# Tuning a minibinder against chorismate mutase

The target is a chorismate mutase from Gammaproteobacteria.

Target sequence: MRNVFLLLICLFMSHSSFAANYAEDTFQAINERLSYMKDVALFKAQKGAPVEDVERERVVLDKAKEEAAGHGVDPTSVSDFFSAQISAAKAIQFRYRADWLSDADALKQSARDLQAEVRPALLKLGDAIIIAIADKLKNEGPFTDAERDLFNDTLTIENLSQRDKDMIFQALKQIRLQQ

Starting binder: DDEDDDDEKEEAYQQLERILIMLIKIYIEVEDSGDDDDDTKEALEFLEEMMQFVYALRRAVLS

The two are predicted to dock like this:
Amino acid sequence: MRNVFLLLICLFMSHSSFAANYAEDTFQAINERLSYMKDVALFKAQKGAPVEDVERERVVLDKAKEEAAGHGVDPTSVSDFFSAQISAAKAIQFRYRADWLSDADALKQSARDLQAEVRPALLKLGDAIIIAIADKLKNEGPFTDAERDLFNDTLTIENLSQRDKDMIFQALKQIRLQQ
Amino acid sequence: DDEDDDDEKEEAYQQLERILIMLIKIYIEVEDSGDDDDDTKEALEFLEEMMQFVYALRRAVLS
């Protein structure tokens, strides 16, 4: 009896590990993309460049809407999500800059190479997020509160606040396929 | 004339960003103090209001 129970638990756990998890894939891509904001903040600090670039943000948002449409996602429905993600990325960068005000050696840190590693990764992950969202919507329907705990457990980047996470998740629930 | 205005706006934008970073630093230190009394909550609310004001003013400088 006990040995059969343990075998069933192991089989169930093994079976679950092969199941696609479109929501988790989306959340991991968001978290990984945000992980590069420390490197971006350090580069900007070392150059004396501002954290915020409003014109670039507009270009990023417009491009993200075009990419969403290209994957059959309603481009109007993604605006709040990309705005929340841009806002979270800025918040992380500002918080690192604030942390470094009291750390005389902070600006001497090594970062991942902006041109060779960071920028290509940000582009790739931007595309991956849109593709993962499209796959989630097509296979499982919209994001709902059922995924909130998984979202909160997956987004673990330093200097990302619960308020930032809540804004991203609420906006993620608004995303729809084109009809 | 327009060129001088643009230089002054850019400098103000960057100075307001520095102020914003300092306010964020203070907010983090107050929050990290671990205090959960009414004075601490009022300080965090005031700092949040000031950060929102500085952020809005910084955006207005560009327009």

All structures and changes in binding described here come from computation, and none has been measured.

## 1. Glu10→Met

Swapping Glu10 for Met in the binder's first helix is computed to be favorable. Neither side chain holds a steady contact with the target at this stage, so the interface offers no clear explanation. The mutant becomes the working design.

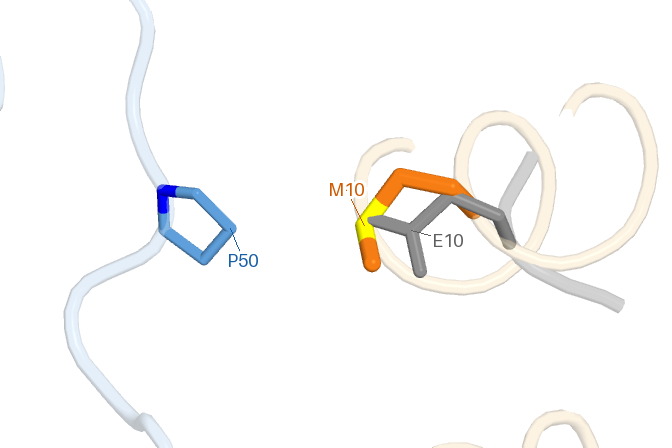
Glu10→Met near target Pro50, with the old side chain in gray, the new one in orange and the target in blue. Each close-up shows one of several predicted models, with close polar atoms joined by dashes; the text follows the consensus of the predictions, so the two can differ.

## 2. Lys25→Trp and Arg58→Val

With Lys25→Trp in helix 1 and Arg58→Val in helix 2, predicted affinity is lower, and the binder can no longer be placed reliably. Lys25 lies against target Ala98 and Leu101 and hydrogen bonds to Ser102, while Arg58 rests on target Glu52 and forms a salt bridge with it. Trp may be too bulky for the first job, and Val has no charge for the second. Either could be responsible, and both are dropped.

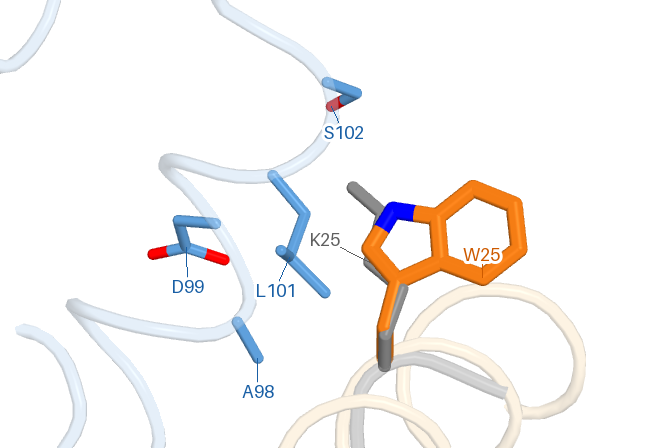
Lys25→Trp beside target Ala98, Asp99, Leu101 and Ser102.

## 3. Gln14→Leu

Predicted affinity is higher for Gln14→Leu. The helix 1 glutamine only grazes Gly48 and Pro50 in a target loop, whereas leucine settles against Pro50. A nonpolar side chain suits the proline ring, which probably explains the gain, even though binder Arg59 loses its contact with target Val54. Leu14 joins the working design.

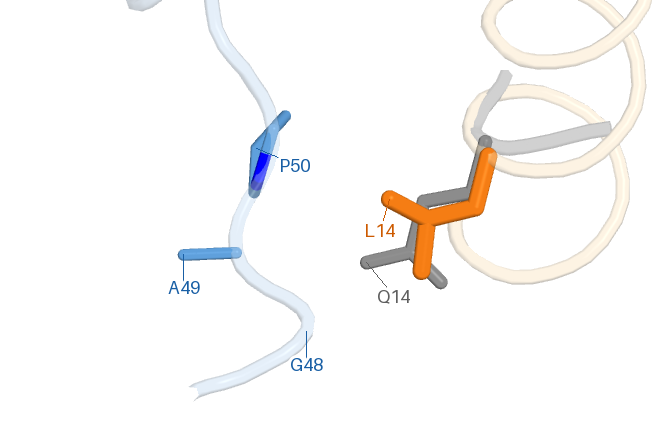
Gln14→Leu next to target Gly48, Ala49 and Pro50.

## 4. Ile21→Glu

Ile21→Glu is computed to be strongly unfavorable, and the modelled binding mode becomes uncertain. Ile21 sits in the middle of helix 1, nestled among Phe94, Arg97, Ala98 and Leu101 of a target helix. That patch is mostly hydrophobic, so a carboxylate would likely give up its water for little return, even with Arg97 nearby. Ile21 stays.

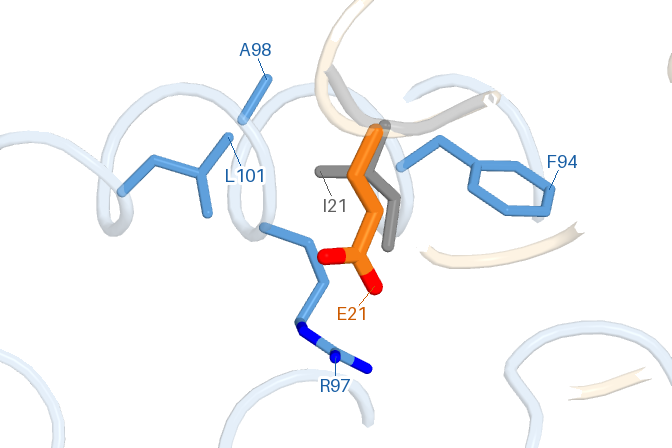
Ile21→Glu, overlaid on the working design's pose, with target Phe94, Arg97, Ala98 and Leu101.

## 5. Glu17→Asp

Changing Glu17 to Asp gives a much lower predicted affinity, with no dependable placement of the binder. From helix 1, Glu17 lies against target Pro50, Val51 and Phe94 and hydrogen bonds to the Val51 backbone. Asp keeps the charge but is one methylene shorter, which suggests that reach matters here. The working design keeps Glu.

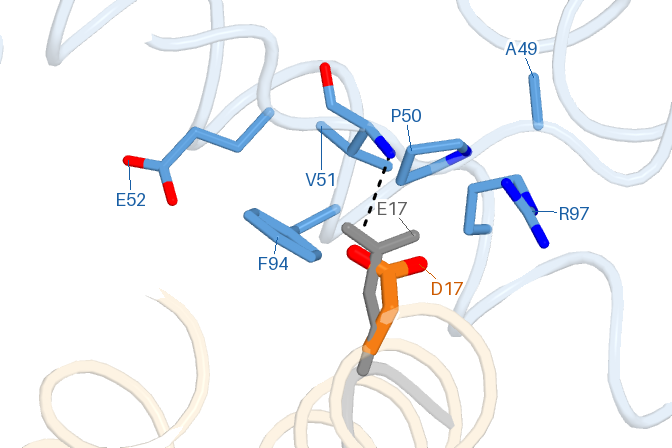
Glu17→Asp with target Pro50, Val51, Glu52 and Phe94.

## 6. Glu48→Asp and Arg59→Lys

Together, Glu48→Asp and Arg59→Lys in helix 2 are computed to be unfavorable. Glu48 only brushes target Arg163, and Asp makes no lasting contact. Arg59 forms a salt bridge with target Glu52, although it also sits near the like charge of target Lys90. Lys59 merely skims Glu52 and Val54. The lost bridge is the likelier cause, but this design alone cannot separate the mutations. Neither is kept.

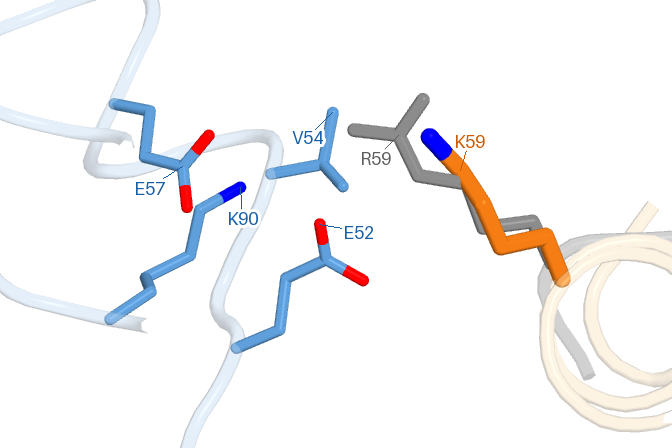
Arg59→Lys with target Glu52, Val54, Glu57 and Lys90.

## 7. Ile24→Met and Lys25→Arg

Predicted affinity is far lower when Ile24→Met is combined with Lys25→Arg in helix 1. Like Ile, Met24 touches target Phe94 and Ala98. Like Lys, Arg25 lies along target Ala98 and Leu101 and hydrogen bonds to Ser102. Binder Arg59 even regains target Val54. The contacts do not account for the drop or show which mutation causes it, and both are discarded.

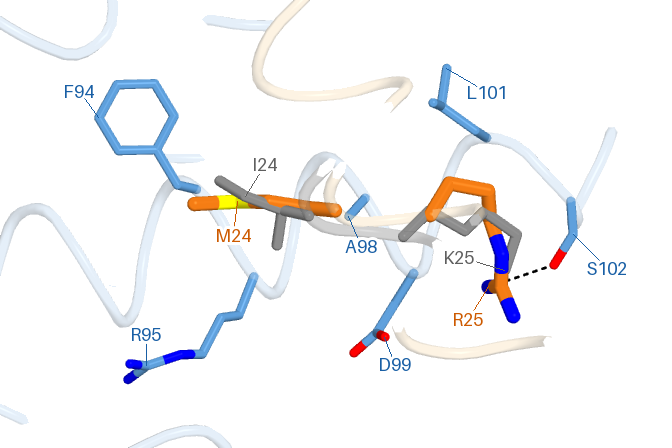
Ile24→Met and Lys25→Arg facing target Phe94, Ala98, Leu101 and Ser102.

## 8. Tyr55→Arg

Tyr55→Arg leaves predicted affinity about the same. The helix 2 tyrosine leans on target Glu52 and hydrogen bonds to both Glu52 and Lys90. Arginine finds no steady partner, and binder Arg58 also stops resting against Glu52. Those interactions apparently add little, perhaps because water can satisfy the same polar groups. With nothing gained, Tyr55 remains.

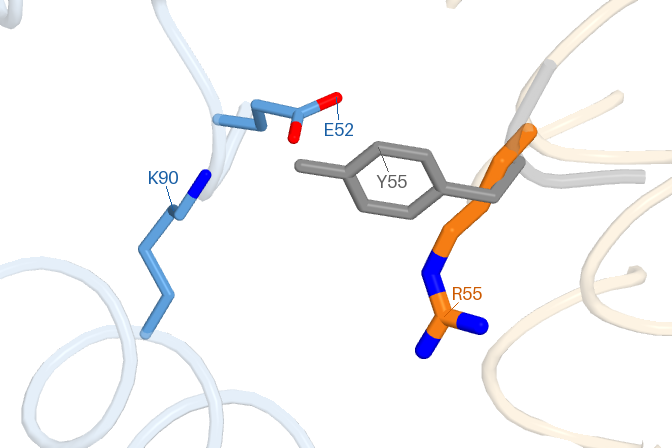
Tyr55→Arg near target Glu52 and Lys90.

## 9. Leu20→His and Ile28→Lys

The helix 1 pair Leu20→His and Ile28→Lys is computed to be favorable. His20 takes over leucine's contact with target Phe94. Ile28 is only loosely in touch with target Arg95, Ala98 and Asp99, whereas Lys28 lies along Arg95, forms a salt bridge with Asp99 and hydrogen bonds to Asn159.

Elsewhere, binder Tyr13 loses a hydrogen bond to the target's Glu52 backbone, and Tyr55 loses its bonds to Glu52 and Lys90. Lysine looks well matched to its polar surroundings, but neither mutation can be credited separately. Both enter the working design.

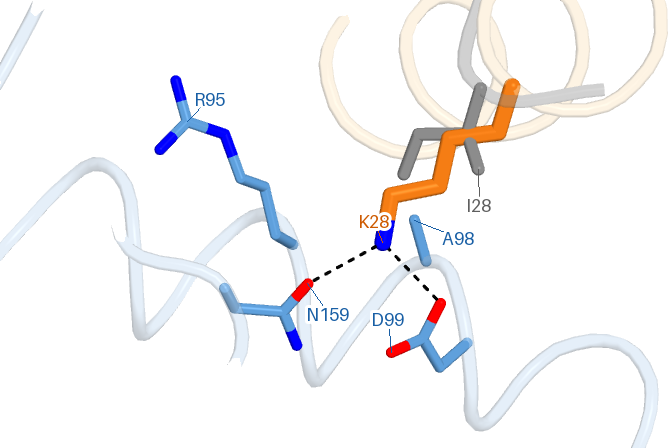
Ile28→Lys among target Arg95, Ala98, Asp99 and Asn159.

## 10. Glu17→Ser

For Glu17→Ser, predicted affinity is much lower, and the binder's position is left in doubt. In the working design, Glu17 hydrogen bonds to the backbone of both target Val51 and Glu52, despite the nearby negative charge of Glu52. Serine is probably too short to make those bonds or to cover Pro50, Val51 and Phe94, in line with the Asp result. The mutation is set aside.

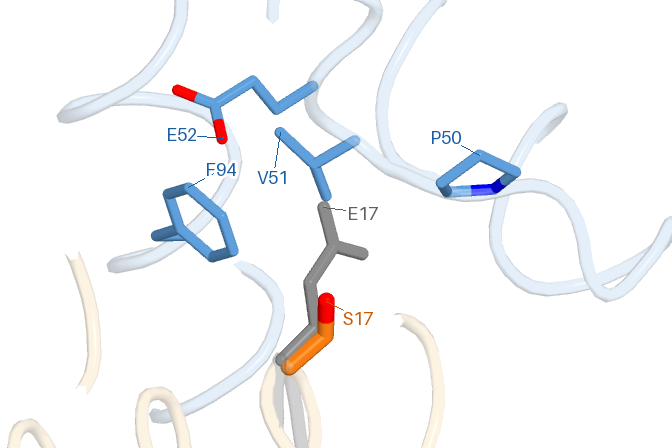
Glu17→Ser, overlaid on the working design's pose, with target Pro50, Val51, Glu52 and Phe94.

## 11. Gln52→Asp

Replacing the binder's Gln52 with Asp is computed to be essentially neutral. This helix 2 position has no steady target contact with either residue, so the added charge presumably has little to act on. The working design is unchanged.

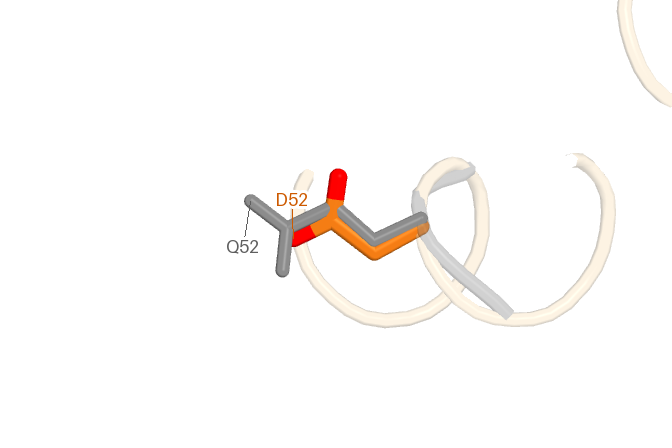
Gln52→Asp, with no target residue close enough to be drawn.

## 12. Glu48→Asp

On its own, Glu48→Asp makes little difference to predicted affinity. The faint contact with target Arg163 disappears again, at no evident cost. That points to Arg59→Lys as the source of the loss in design 6, although the background has changed since then. Glu48 is retained.

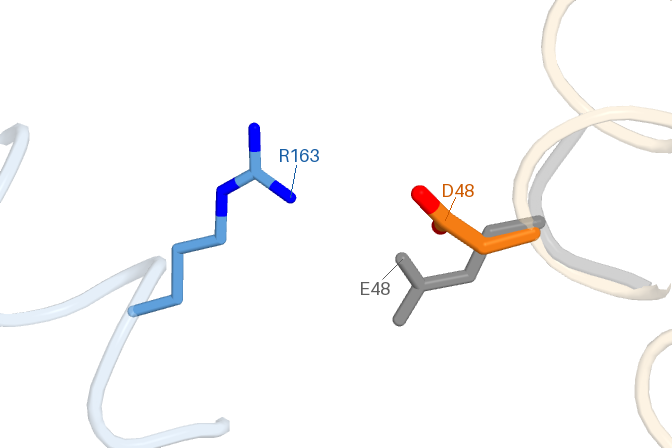
Glu48→Asp near target Arg163.

## 13. Glu17→Tyr

Glu17→Tyr is computed to be highly unfavorable, and no convincing complex emerges. Tyrosine has ample length, but its rigid ring may not fit where glutamate threads between target Pro50, Val51 and Phe94. Its hydroxyl is also unlikely to reproduce the backbone hydrogen bonds. Shape seems to matter along with reach, and Glu17 stays.

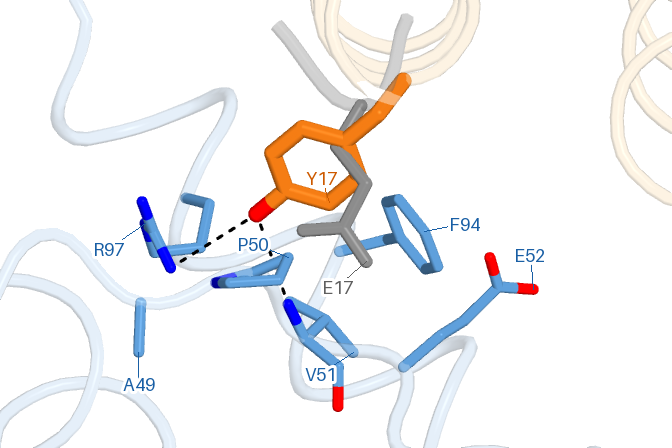
Glu17→Tyr with target Pro50, Val51, Glu52, Phe94 and Arg97.

## 14. Glu17→Gln

With Glu17→Gln, predicted affinity is lower, though the loss is smaller than for Asp, Ser or Tyr. Glutamine still touches target Val51 and Phe94 and hydrogen bonds to the Val51 backbone, but it gives up Pro50 and the bond to the Glu52 backbone.

Removing the like-charge pairing with target Glu52 evidently does not compensate. The series suggests that this site needs both glutamate's length and its carboxylate, which can accept hydrogen bonds on either oxygen. Gln is not adopted.

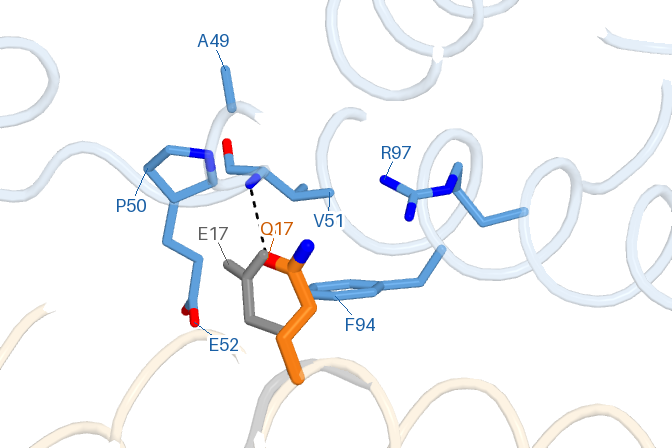
Glu17→Gln against target Pro50, Val51, Glu52 and Phe94.

## 15. Arg58→Gln

Arg58→Gln is computed to be very unfavorable, leaving the binder without a well-defined placement. Arg58 forms a salt bridge from helix 2 to target Glu52, which the shorter, neutral glutamine cannot replace. The bridge therefore looks important, and its removal may also have contributed to the loss with Val58 in design 2. Arg58 is kept.

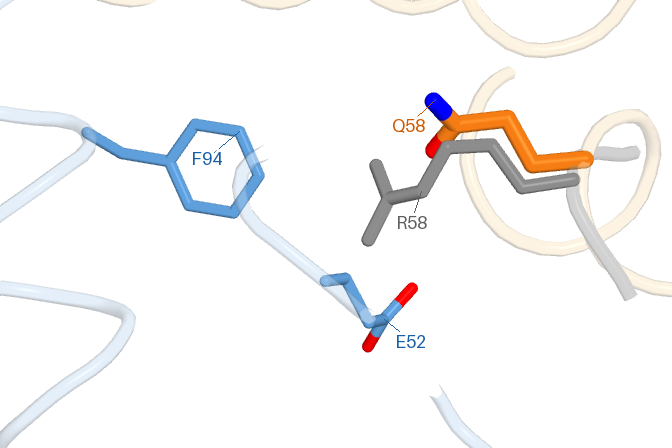
Arg58→Gln, overlaid on the working design's pose, with target Glu52 and Phe94.

## 16. Lys28→Asn

Predicted affinity is roughly unchanged by Lys28→Asn. Asparagine only just reaches target Asp99, giving up lysine's salt bridge there and its contacts with Arg95 and Asn159. Those interactions thus seem dispensable. The gain in design 9 might instead come from His20, or from having a polar residue in place of Ile28. Lys28 stays in the working design.

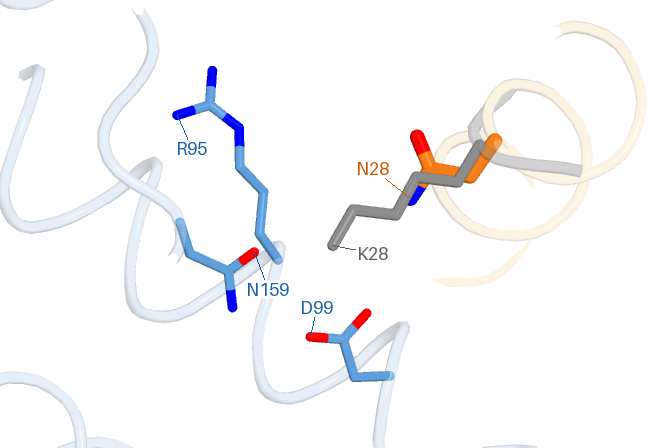
Lys28→Asn near target Arg95, Asp99 and Asn159.

## What the predictions favor

The best design overall is design 9, which carries Glu10→Met, Gln14→Leu, Leu20→His and Ile28→Lys. Its predicted affinity is far higher than that of the starting binder, and its interface is modelled with confidence.

Final binder: DDEDDDDEKMEAYLQLERIHIMLIKIYKEVEDSGDDDDDTKEALEFLEEMMQFVYALRRAVLS

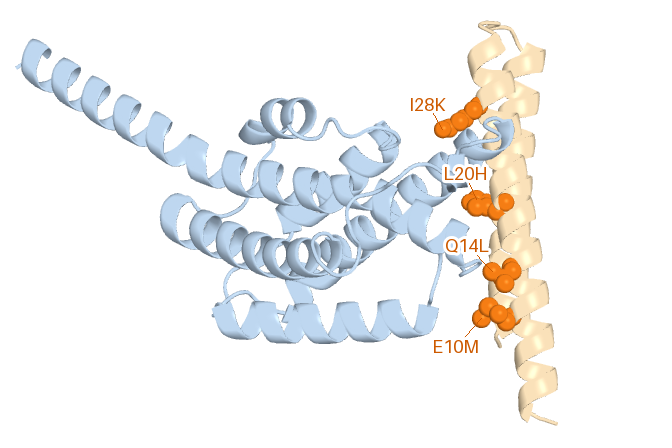
The final complex, with the target in pale blue, the binder in pale orange and the side chains that differ from the start as orange spheres.

Along binder helix 1, the predictions favor nonpolar cover for target Pro50, supplied by Leu14 and, in the final model, by Met10 and Tyr13 as well. Position 17 needs glutamate to reach the backbone of target Val51 and Glu52. Position 21 favors a hydrophobic side chain such as Ile against target Phe94, Ala98 and Leu101, with His20, Ile24 and Lys25 lining the same target helix.

On helix 2, the predictions favor arginine at 58, and probably at 59, to pair with target Glu52. Binder positions 28, 48, 52 and 55 tolerate the substitutions tried, even where contacts are lost.

The changes to avoid are shortening, enlarging or neutralizing Glu17, putting an acid at 21, and removing the charge at 58. Ile24 and Lys25 are also best left alone, although the evidence for them comes only from paired mutations.